Researcher: The site on this actinomycete ATP-binding protein mixes exposed hydrocarbon with acidic and basic side chains, so a binder has to cover greasy surface without leaving buried charges unpaired.

The target sequence is MRASAAYDGSESIGEARAVASDFLARVHAESGAAVGPDLGLVLPLVVSELVTNVRKYAPGPYMLELELVHDGLEVSVWDSDPALPAVREHDPTRIGGHGLEIVTAVATSLRMRRESVGKRLTATLPLR

The starting minibinder is MKEKAKNFLDFQRNYFPEDVKGTKPGSKEYKRNVEDLKIRLEDLKLFLEAFDIEDEEILKEFAELIEELEEYEKAAQ

Predicted complex (target, then binder):
Amino acid sequence: MRASAAYDGSESIGEARAVASDFLARVHAESGAAVGPDLGLVLPLVVSELVTNVRKYAPGPYMLELELVHDGLEVSVWDSDPALPAVREHDPTRIGGHGLEIVTAVATSLRMRRESVGKRLTATLPLR
Amino acid sequence: MKEKAKNFLDFQRNYFPEDVKGTKPGSKEYKRNVEDLKIRLEDLKLFLEAFDIEDEEILKEFAELIEELEEYEKAAQ
């Protein structure tokens, strides 16, 4: 199960939160009791933080992706920054240091990966 | 968690006011920036409550940023 949305960078954070809420409603309908009670509280906070981070550090178009996976719910933002971040291409301490305080408090993992265009931040949240 | 709450607060305080002040009051962009700051402060409130953070300095700085948000909201009208 997956949802995605693309943004030009001018939208409110609320639009991304709405996509996440709709996705979680779908997960609840199909998963029932397998989903823990806190995910409804935590998911909007995580989405807001990831979107805020991408808007600060990579202004321009970005995508939000949500995917139900074996070990949780993956929340990804993918920016379109054409600049190659050679000096910053992998630094786990920097991922957790700036504007990702909620994500690092609640996610089971957070990873960043350079793509052919831009970069992708992925947080994994526990379902239960 | 106290340090995470402080860093969260500092990020919002350093980031959103610059966006708000960098846009024309009453514009679409101004209103979006103000609404986004409001959303993030609501998130911070939930974070403080969820982790039972009662640090006096953090709560004071949070209240100051709420007052700043209120001024931005008035200017958007």

Modeller: Every structure and binding effect here is a prediction, and none of these binders has been made or tested. The binder's first helix lies against target T52, K56 and the stretch around E101. Its second runs from the target loop at S12 past I13, R17 and L45 to I102.

Researcher: Is the R40A, F47W variant predicted to strengthen or weaken binding?

Modeller: To weaken it greatly, with no reliable bound arrangement. Binder R40 starts out salt-bridged to target E49, and F47 rests on target I102 and A105. Alanine cannot pair with a charge and tryptophan may be too bulky, but their effects cannot be separated.

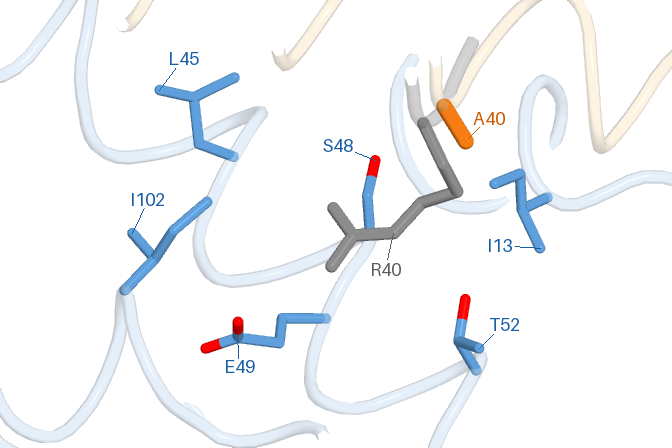
R40A near target I13, S48 and E49, with the old side chain gray, the new one orange and target residues blue. These views use one predicted model apiece and draw its polar contacts as dashes; some don't hold up in repeat predictions, and the text doesn't count them.

Researcher: Which label fits F8A, F11H and D36E: beneficial, detrimental or neutral?

Modeller: Detrimental in the prediction, and the binder's placement becomes uncertain. The original F8 covers target E101 and I102, F11 lies against target K56 and Y57, and D36 pairs with target R55. Losing a ring or lengthening that acid could each disturb the fit.

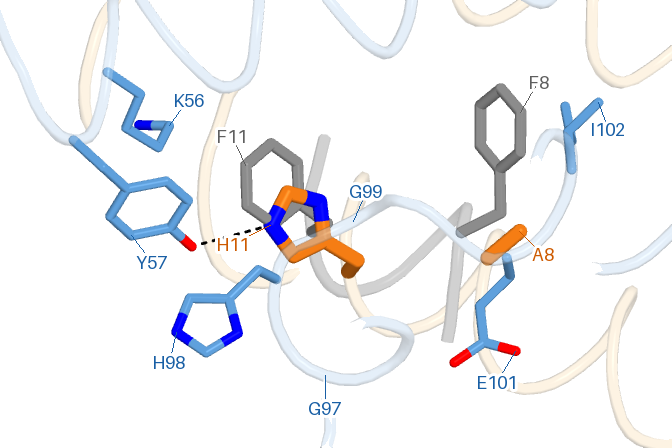
F11H and F8A beside target K56, Y57, E101 and I102.

Researcher: If I introduce K4R and R40A, does predicted binding go down?

Modeller: Yes, it drops. R4 keeps the lysine's hydrogen bond to target T104 and adds a salt bridge to target E101. A40, however, gives up the arginine's pairing with target E49 and its packing on I13 and S48. That loss probably outweighs the gain.

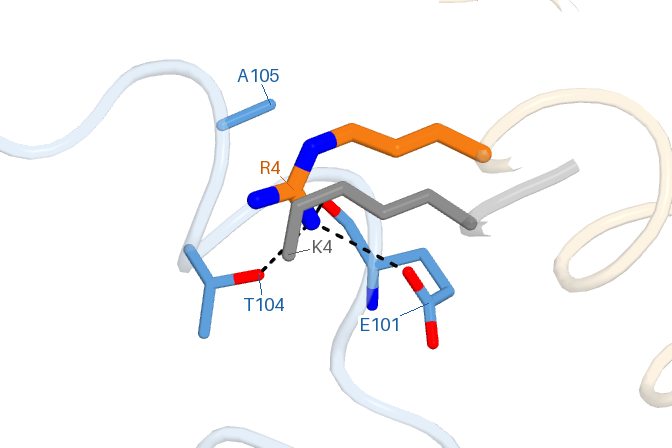
K4R with target E101, T104 and A105.

Researcher: Should R32L with D36L strengthen or weaken binding?

Modeller: It is predicted to weaken it sharply, leaving no dependable pose. Binder R32 and D36 hydrogen-bond to the target backbone at G9, S10 and I13, and D36 offsets target R55. Leucine side chains can do neither, which likely strands those polar groups.

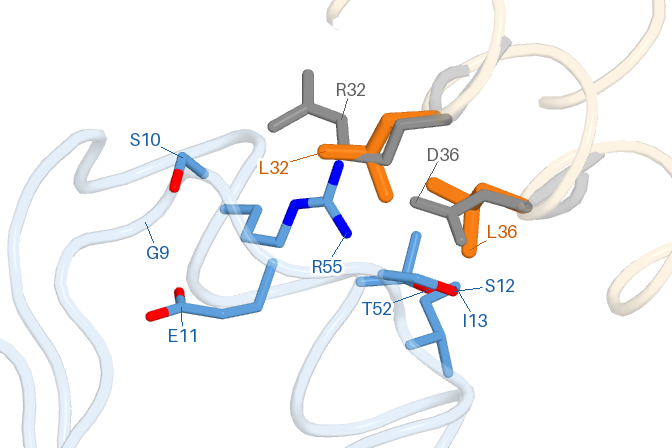
R32L and D36L laid onto the earlier design's pose, near target G9, S10, I13 and R55.

Researcher: How would you label E42D with A50L?

Modeller: Beneficial for predicted binding, so this becomes the best design so far and both edits carry forward. Binder position 42 has no lasting target contact either way, while L50 just grazes target V42. Extra hydrophobic cover may help, though so little contact hardly explains the gain.

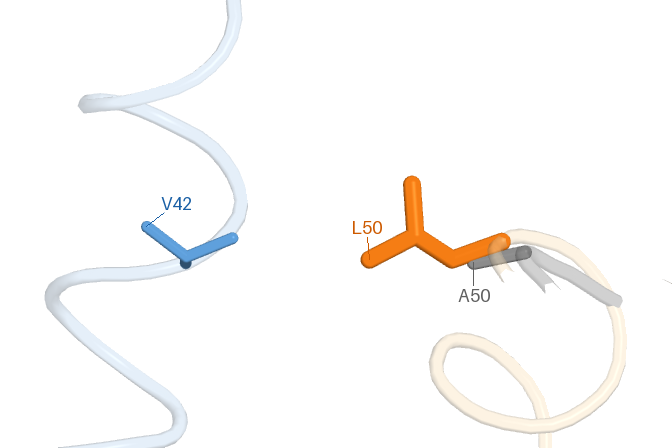
A50L next to target V42.

Researcher: If I add F11K and I39V to that, does binding fall?

Modeller: Yes, it is expected to. K11 leaves the phenylalanine's contacts with target T52 and K56 and lies toward E101, while V39 still meets target I13 and R17. Binder F8 and Y15 also lose contacts, suggesting that the first helix sits less well in this combination.

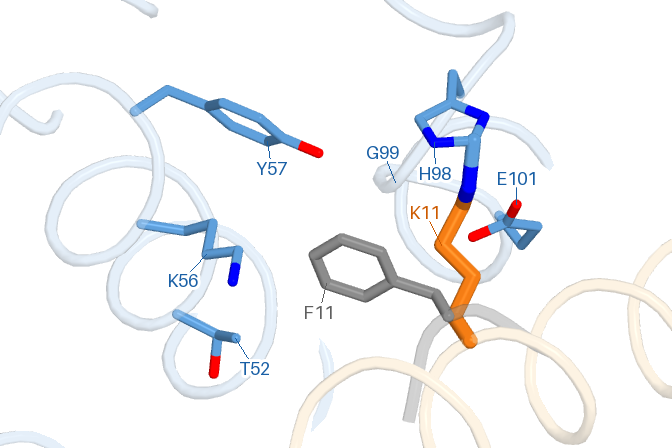
F11K among target T52, K56, H98 and E101.

Researcher: Do M1I, E35D and F47H together strengthen or weaken binding?

Modeller: They weaken it a great deal in the model. Target A105 loses its packing with binder positions 1, 4 and 47, although H47 still reaches target I102. D35 drops a faint contact with target S12. Uncovering the nonpolar A105 patch is a plausible cause.

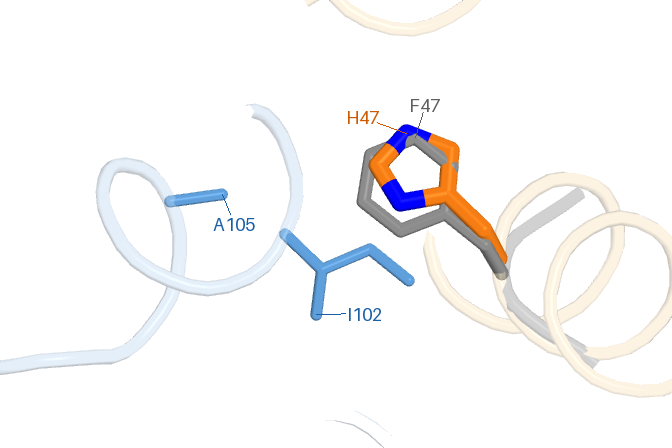
F47H beside target I102 and A105.

Researcher: Is K4Q with L46H beneficial, detrimental or neutral?

Modeller: Predicted to be detrimental. Q4 loses the hydrogen bond to target T104 and only brushes A105. H46 scarcely reaches target L45, where leucine sits snugly. Both contacts fade, so either edit could be responsible.

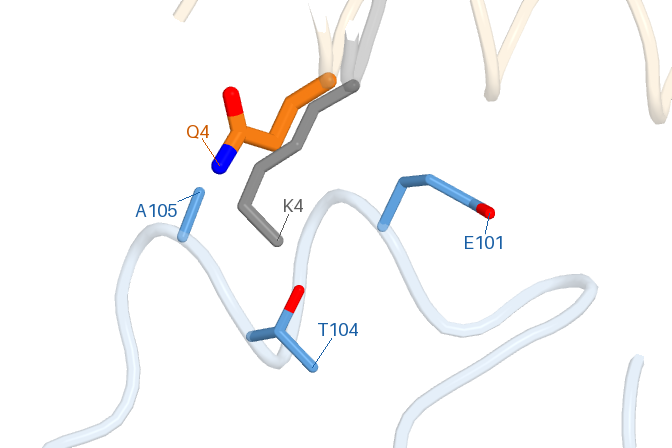
K4Q near target E101, T104 and A105.

Researcher: Does binding go down with N7H and L46I?

Modeller: No, the prediction holds about steady, and the best design so far stays unchanged. H7 lies against target E101 as the asparagine does, and I46 preserves the contact with target L45. Binder F8 slips off E101, but these similar replacements appear tolerated.

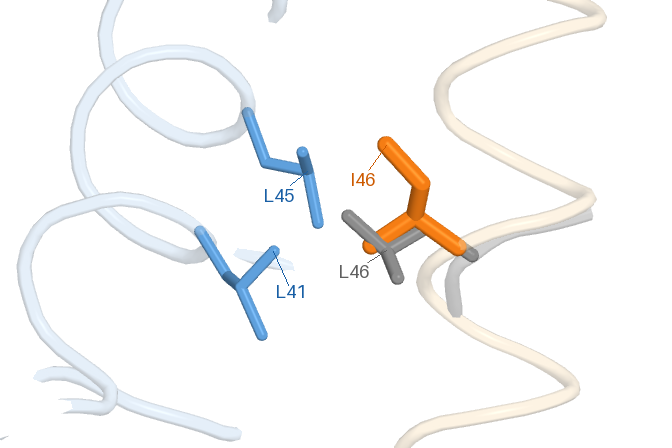
L46I with target L41 and L45.

Researcher: Would K4Q, D43Q and F47L strengthen or weaken binding?

Modeller: The model has it far weaker and cannot place the binder with confidence. Binder D43 normally forms a salt bridge to target R17 and a hydrogen bond to S48. Glutamine removes that charge, while the other edits remove the lysine at target T104 and the ring at I102. Any of these could matter.

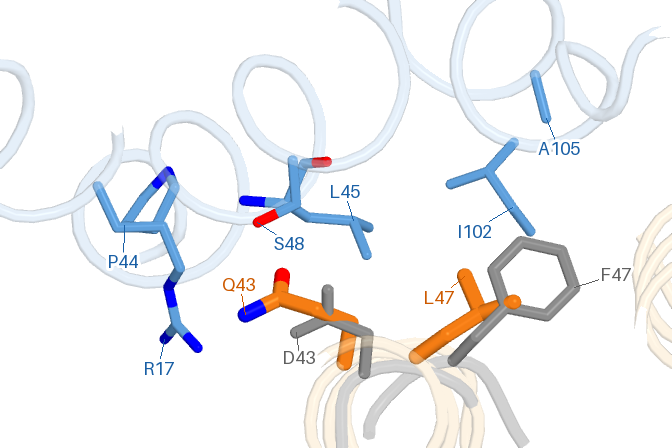
D43Q and F47L near target R17, S48, I102 and A105.

Researcher: What label goes on E35S with R40N?

Modeller: Detrimental, as computed. Position 35 remains on the fringe of target S12. N40 loses the salt bridge to target E49 and only skims I13, S48 and T52. Asparagine's shorter reach and missing charge seem the likelier cause.

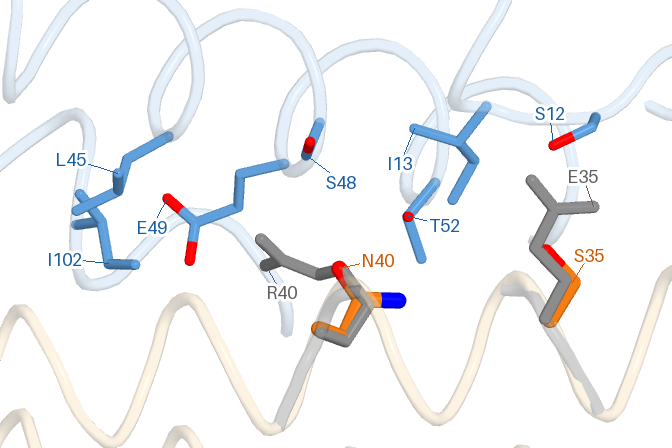
R40N and E35S with target S12, I13, S48 and E49.

Researcher: If I introduce F11L, R32F and D36T, does binding drop?

Modeller: Yes, steeply in the prediction, and no convincing complex emerges. L11 removes the ring lying against target T52 and K56. F32 cannot replace arginine's hydrogen bond to the target S10 backbone, and T36 has no charge for target R55. This fits a need for polar partners there, without isolating it.

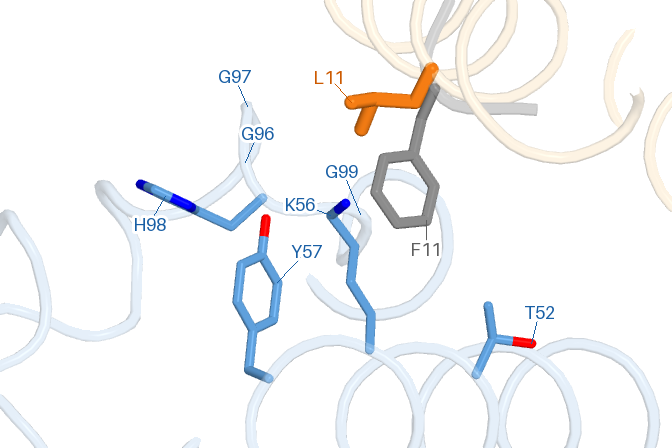
F11L laid onto the earlier design's pose, near target T52, K56 and H98.

Researcher: Is the F8Y, F11K, N14E variant stronger or weaker?

Modeller: Predicted to be stronger, and all three edits enter the best design so far. Y8 keeps target E101 and I102 and extends to E49, where a hydroxyl may suit the polar surroundings. K11 makes only light contact, and E14 none that lasts. Binder D19 gains a salt bridge to target K56, while R40 shifts from target I13 and S48 to T52. F11K also appears in a weaker variant, so its value may depend on its neighbours.

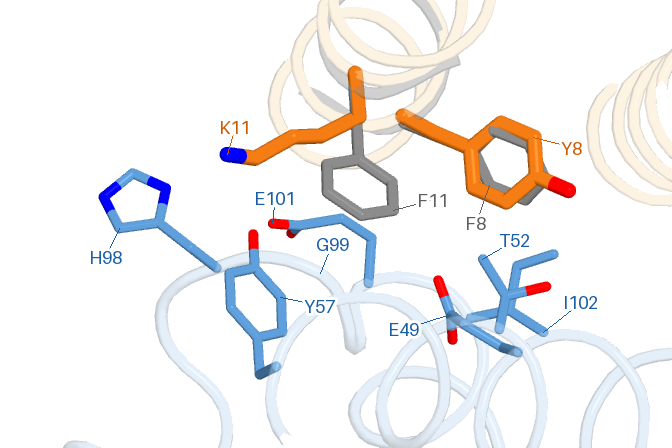
F11K and F8Y among target E49, Y57, H98, E101 and I102.

Researcher: Beneficial, detrimental or neutral for N7G, Y8F and R40E?

Modeller: Strongly detrimental in the model. G7 nearly loses target E101, F8 retains only I102, and E40 sits loosely by target I13 and T52. Binder K11 gains a salt bridge to target E49, evidently not enough. Glycine may destabilize the helix, and E40 brings a like charge into the neighbourhood of E49.

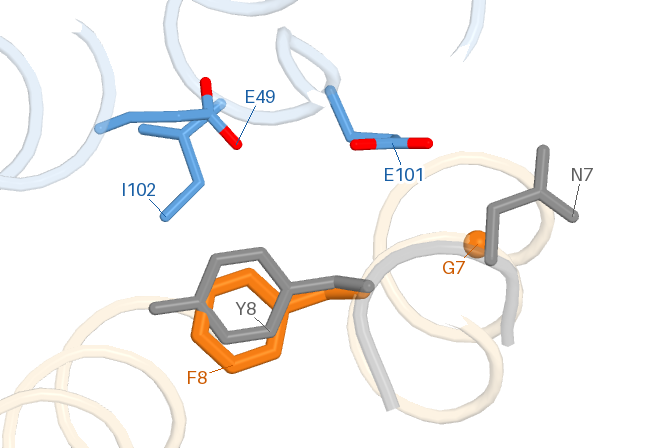
Y8F and N7G near target E49, E101 and I102.

Researcher: Does binding go down if I introduce Y15W and I39V?

Modeller: No, predicted binding rises greatly, and both edits join the best design so far. W15 lies on target T52 and K56 as tyrosine does, though without its hydrogen bond to Y57. V39 keeps target I13 and R17, and binder D36 loses its hydrogen bond to target S12. The broader ring may cover the surface better, but the contacts don't explain so large a gain.

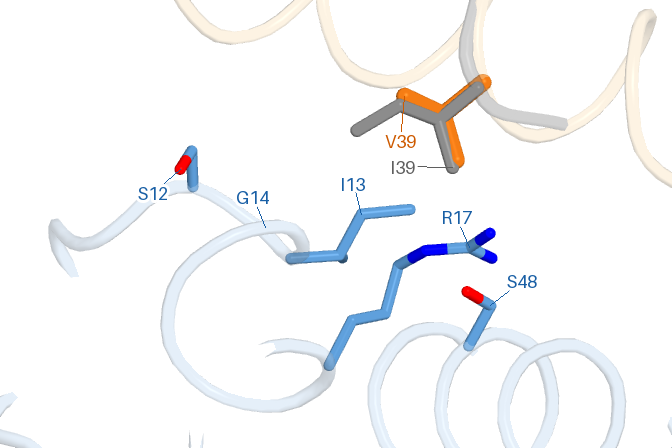
I39V beside target I13 and R17.

Researcher: Do Y8E, V39A and R40S strengthen or weaken it?

Modeller: They are expected to weaken it severely, with no trustworthy pose. E8 puts an acid where tyrosine sits between the acidic target E49 and E101. A39 and S40 shorten the side chains facing target I13, R17 and T52. Repulsion and lost packing could both contribute.

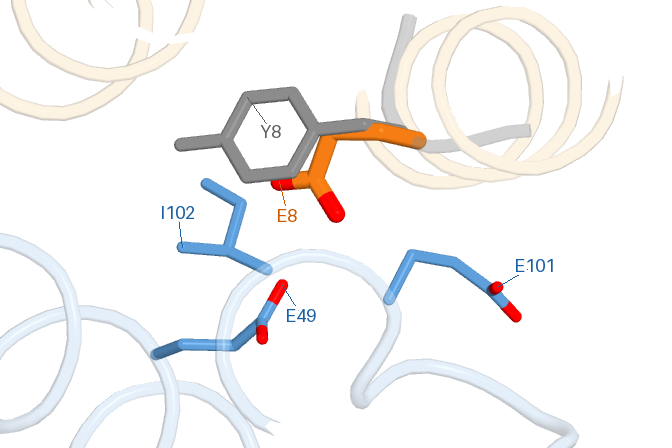
Y8E with target E49, E101 and I102.

Researcher: Choose a label for K4Q with L46F.

Modeller: Heavily detrimental, by prediction. Q4 keeps target E101 but loses T104 and A105. F46 spreads from target L45 onto L41 and V42, yet binder D43 loses its hydrogen bond to target S48. The larger ring may nudge the helix aside, so wider contact need not mean a better fit.

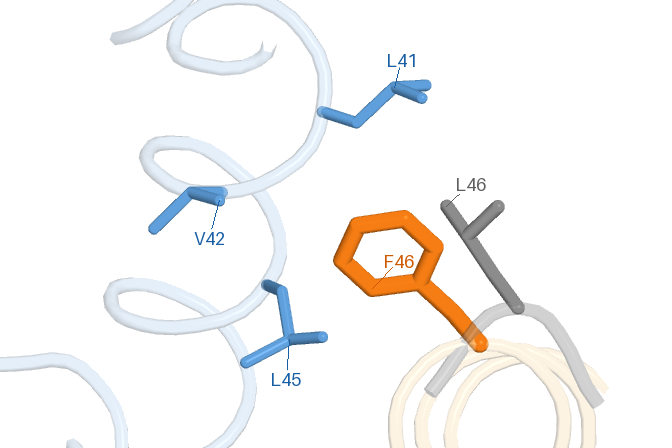
L46F against target L41, V42 and L45.

Researcher: With K4T and D43N, does binding go down?

Modeller: Yes, the computed drop is large. T4 still touches target E101 and A105 but loses the bond to T104. N43 trades the R17 salt bridge and S48 hydrogen bond for hydrogen bonds to target E49 and the L45 backbone. These neutral replacements seem poor substitutes for the charged originals.

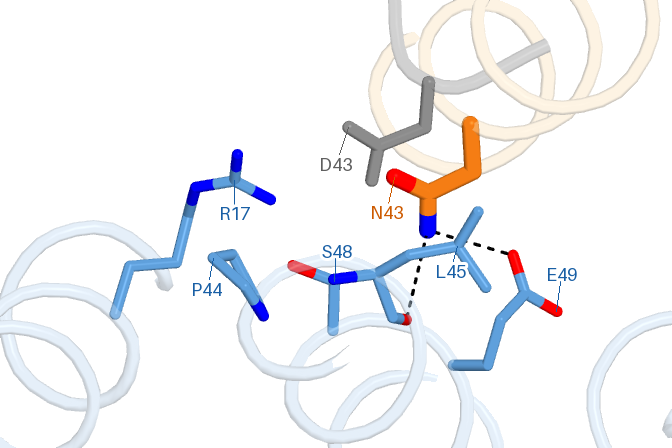
D43N among target R17, L45, S48 and E49.

Researcher: Is D36Y with D43F predicted to strengthen or weaken binding?

Modeller: To weaken it drastically, and the binding position is left unresolved. The two aspartates pair with target R55 and R17. Aromatic rings remove both charges and probably crowd places that suit short side chains.

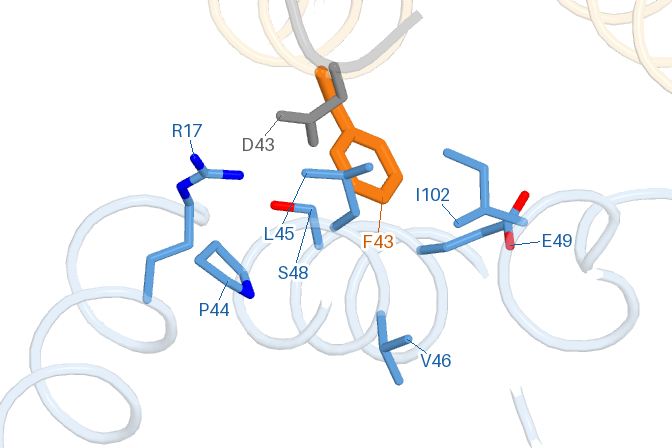
D43F laid onto the earlier design's pose, near target R17, L45 and S48.

Researcher: Which design comes out best overall?

Modeller: The one carrying F8Y, F11K, N14E, Y15W, I39V, E42D and A50L. It is predicted to bind far better than the start, with a confidently modelled interface.

Its sequence is MKEKAKNYLDKQREWFPEDVKGTKPGSKEYKRNVEDLKVRLDDLKLFLELFDIEDEEILKEFAELIEELEEYEKAAQ

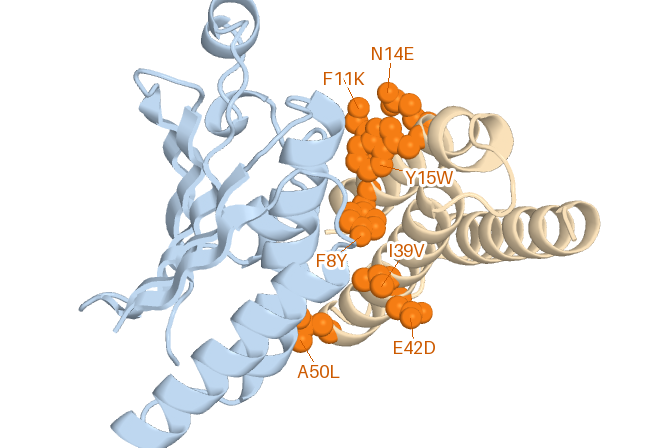
The final complex, with the target pale blue, the binder pale orange and side chains that differ from the start as orange spheres.

Researcher: So what does this target want from a binder?

Modeller: The predictions favor charged partners at its polar spots: binder D36 for target R55, D43 for target R17 and S48, and D19 for target K56. They also favor long basic side chains, with K4 reaching target T104, R32 bonding to the target's G9 and S10 backbone, and R40 beside target T52.

For packing, they favor aromatic rings: Y8 at target E49 and I102, W15 on T52 and K56, F47 on I102 and A105, and F51 on V106. Moderate aliphatic side chains suit the remaining patches, with V39 on target I13 and leucine or isoleucine at binder position 46 on target L45.

They argue against neutralizing D36 or D43, shortening K4 or R40, replacing F47, or putting acids near target E49. Because the edits come in groups, these preferences are inferred from combinations, and no single residue's share is established.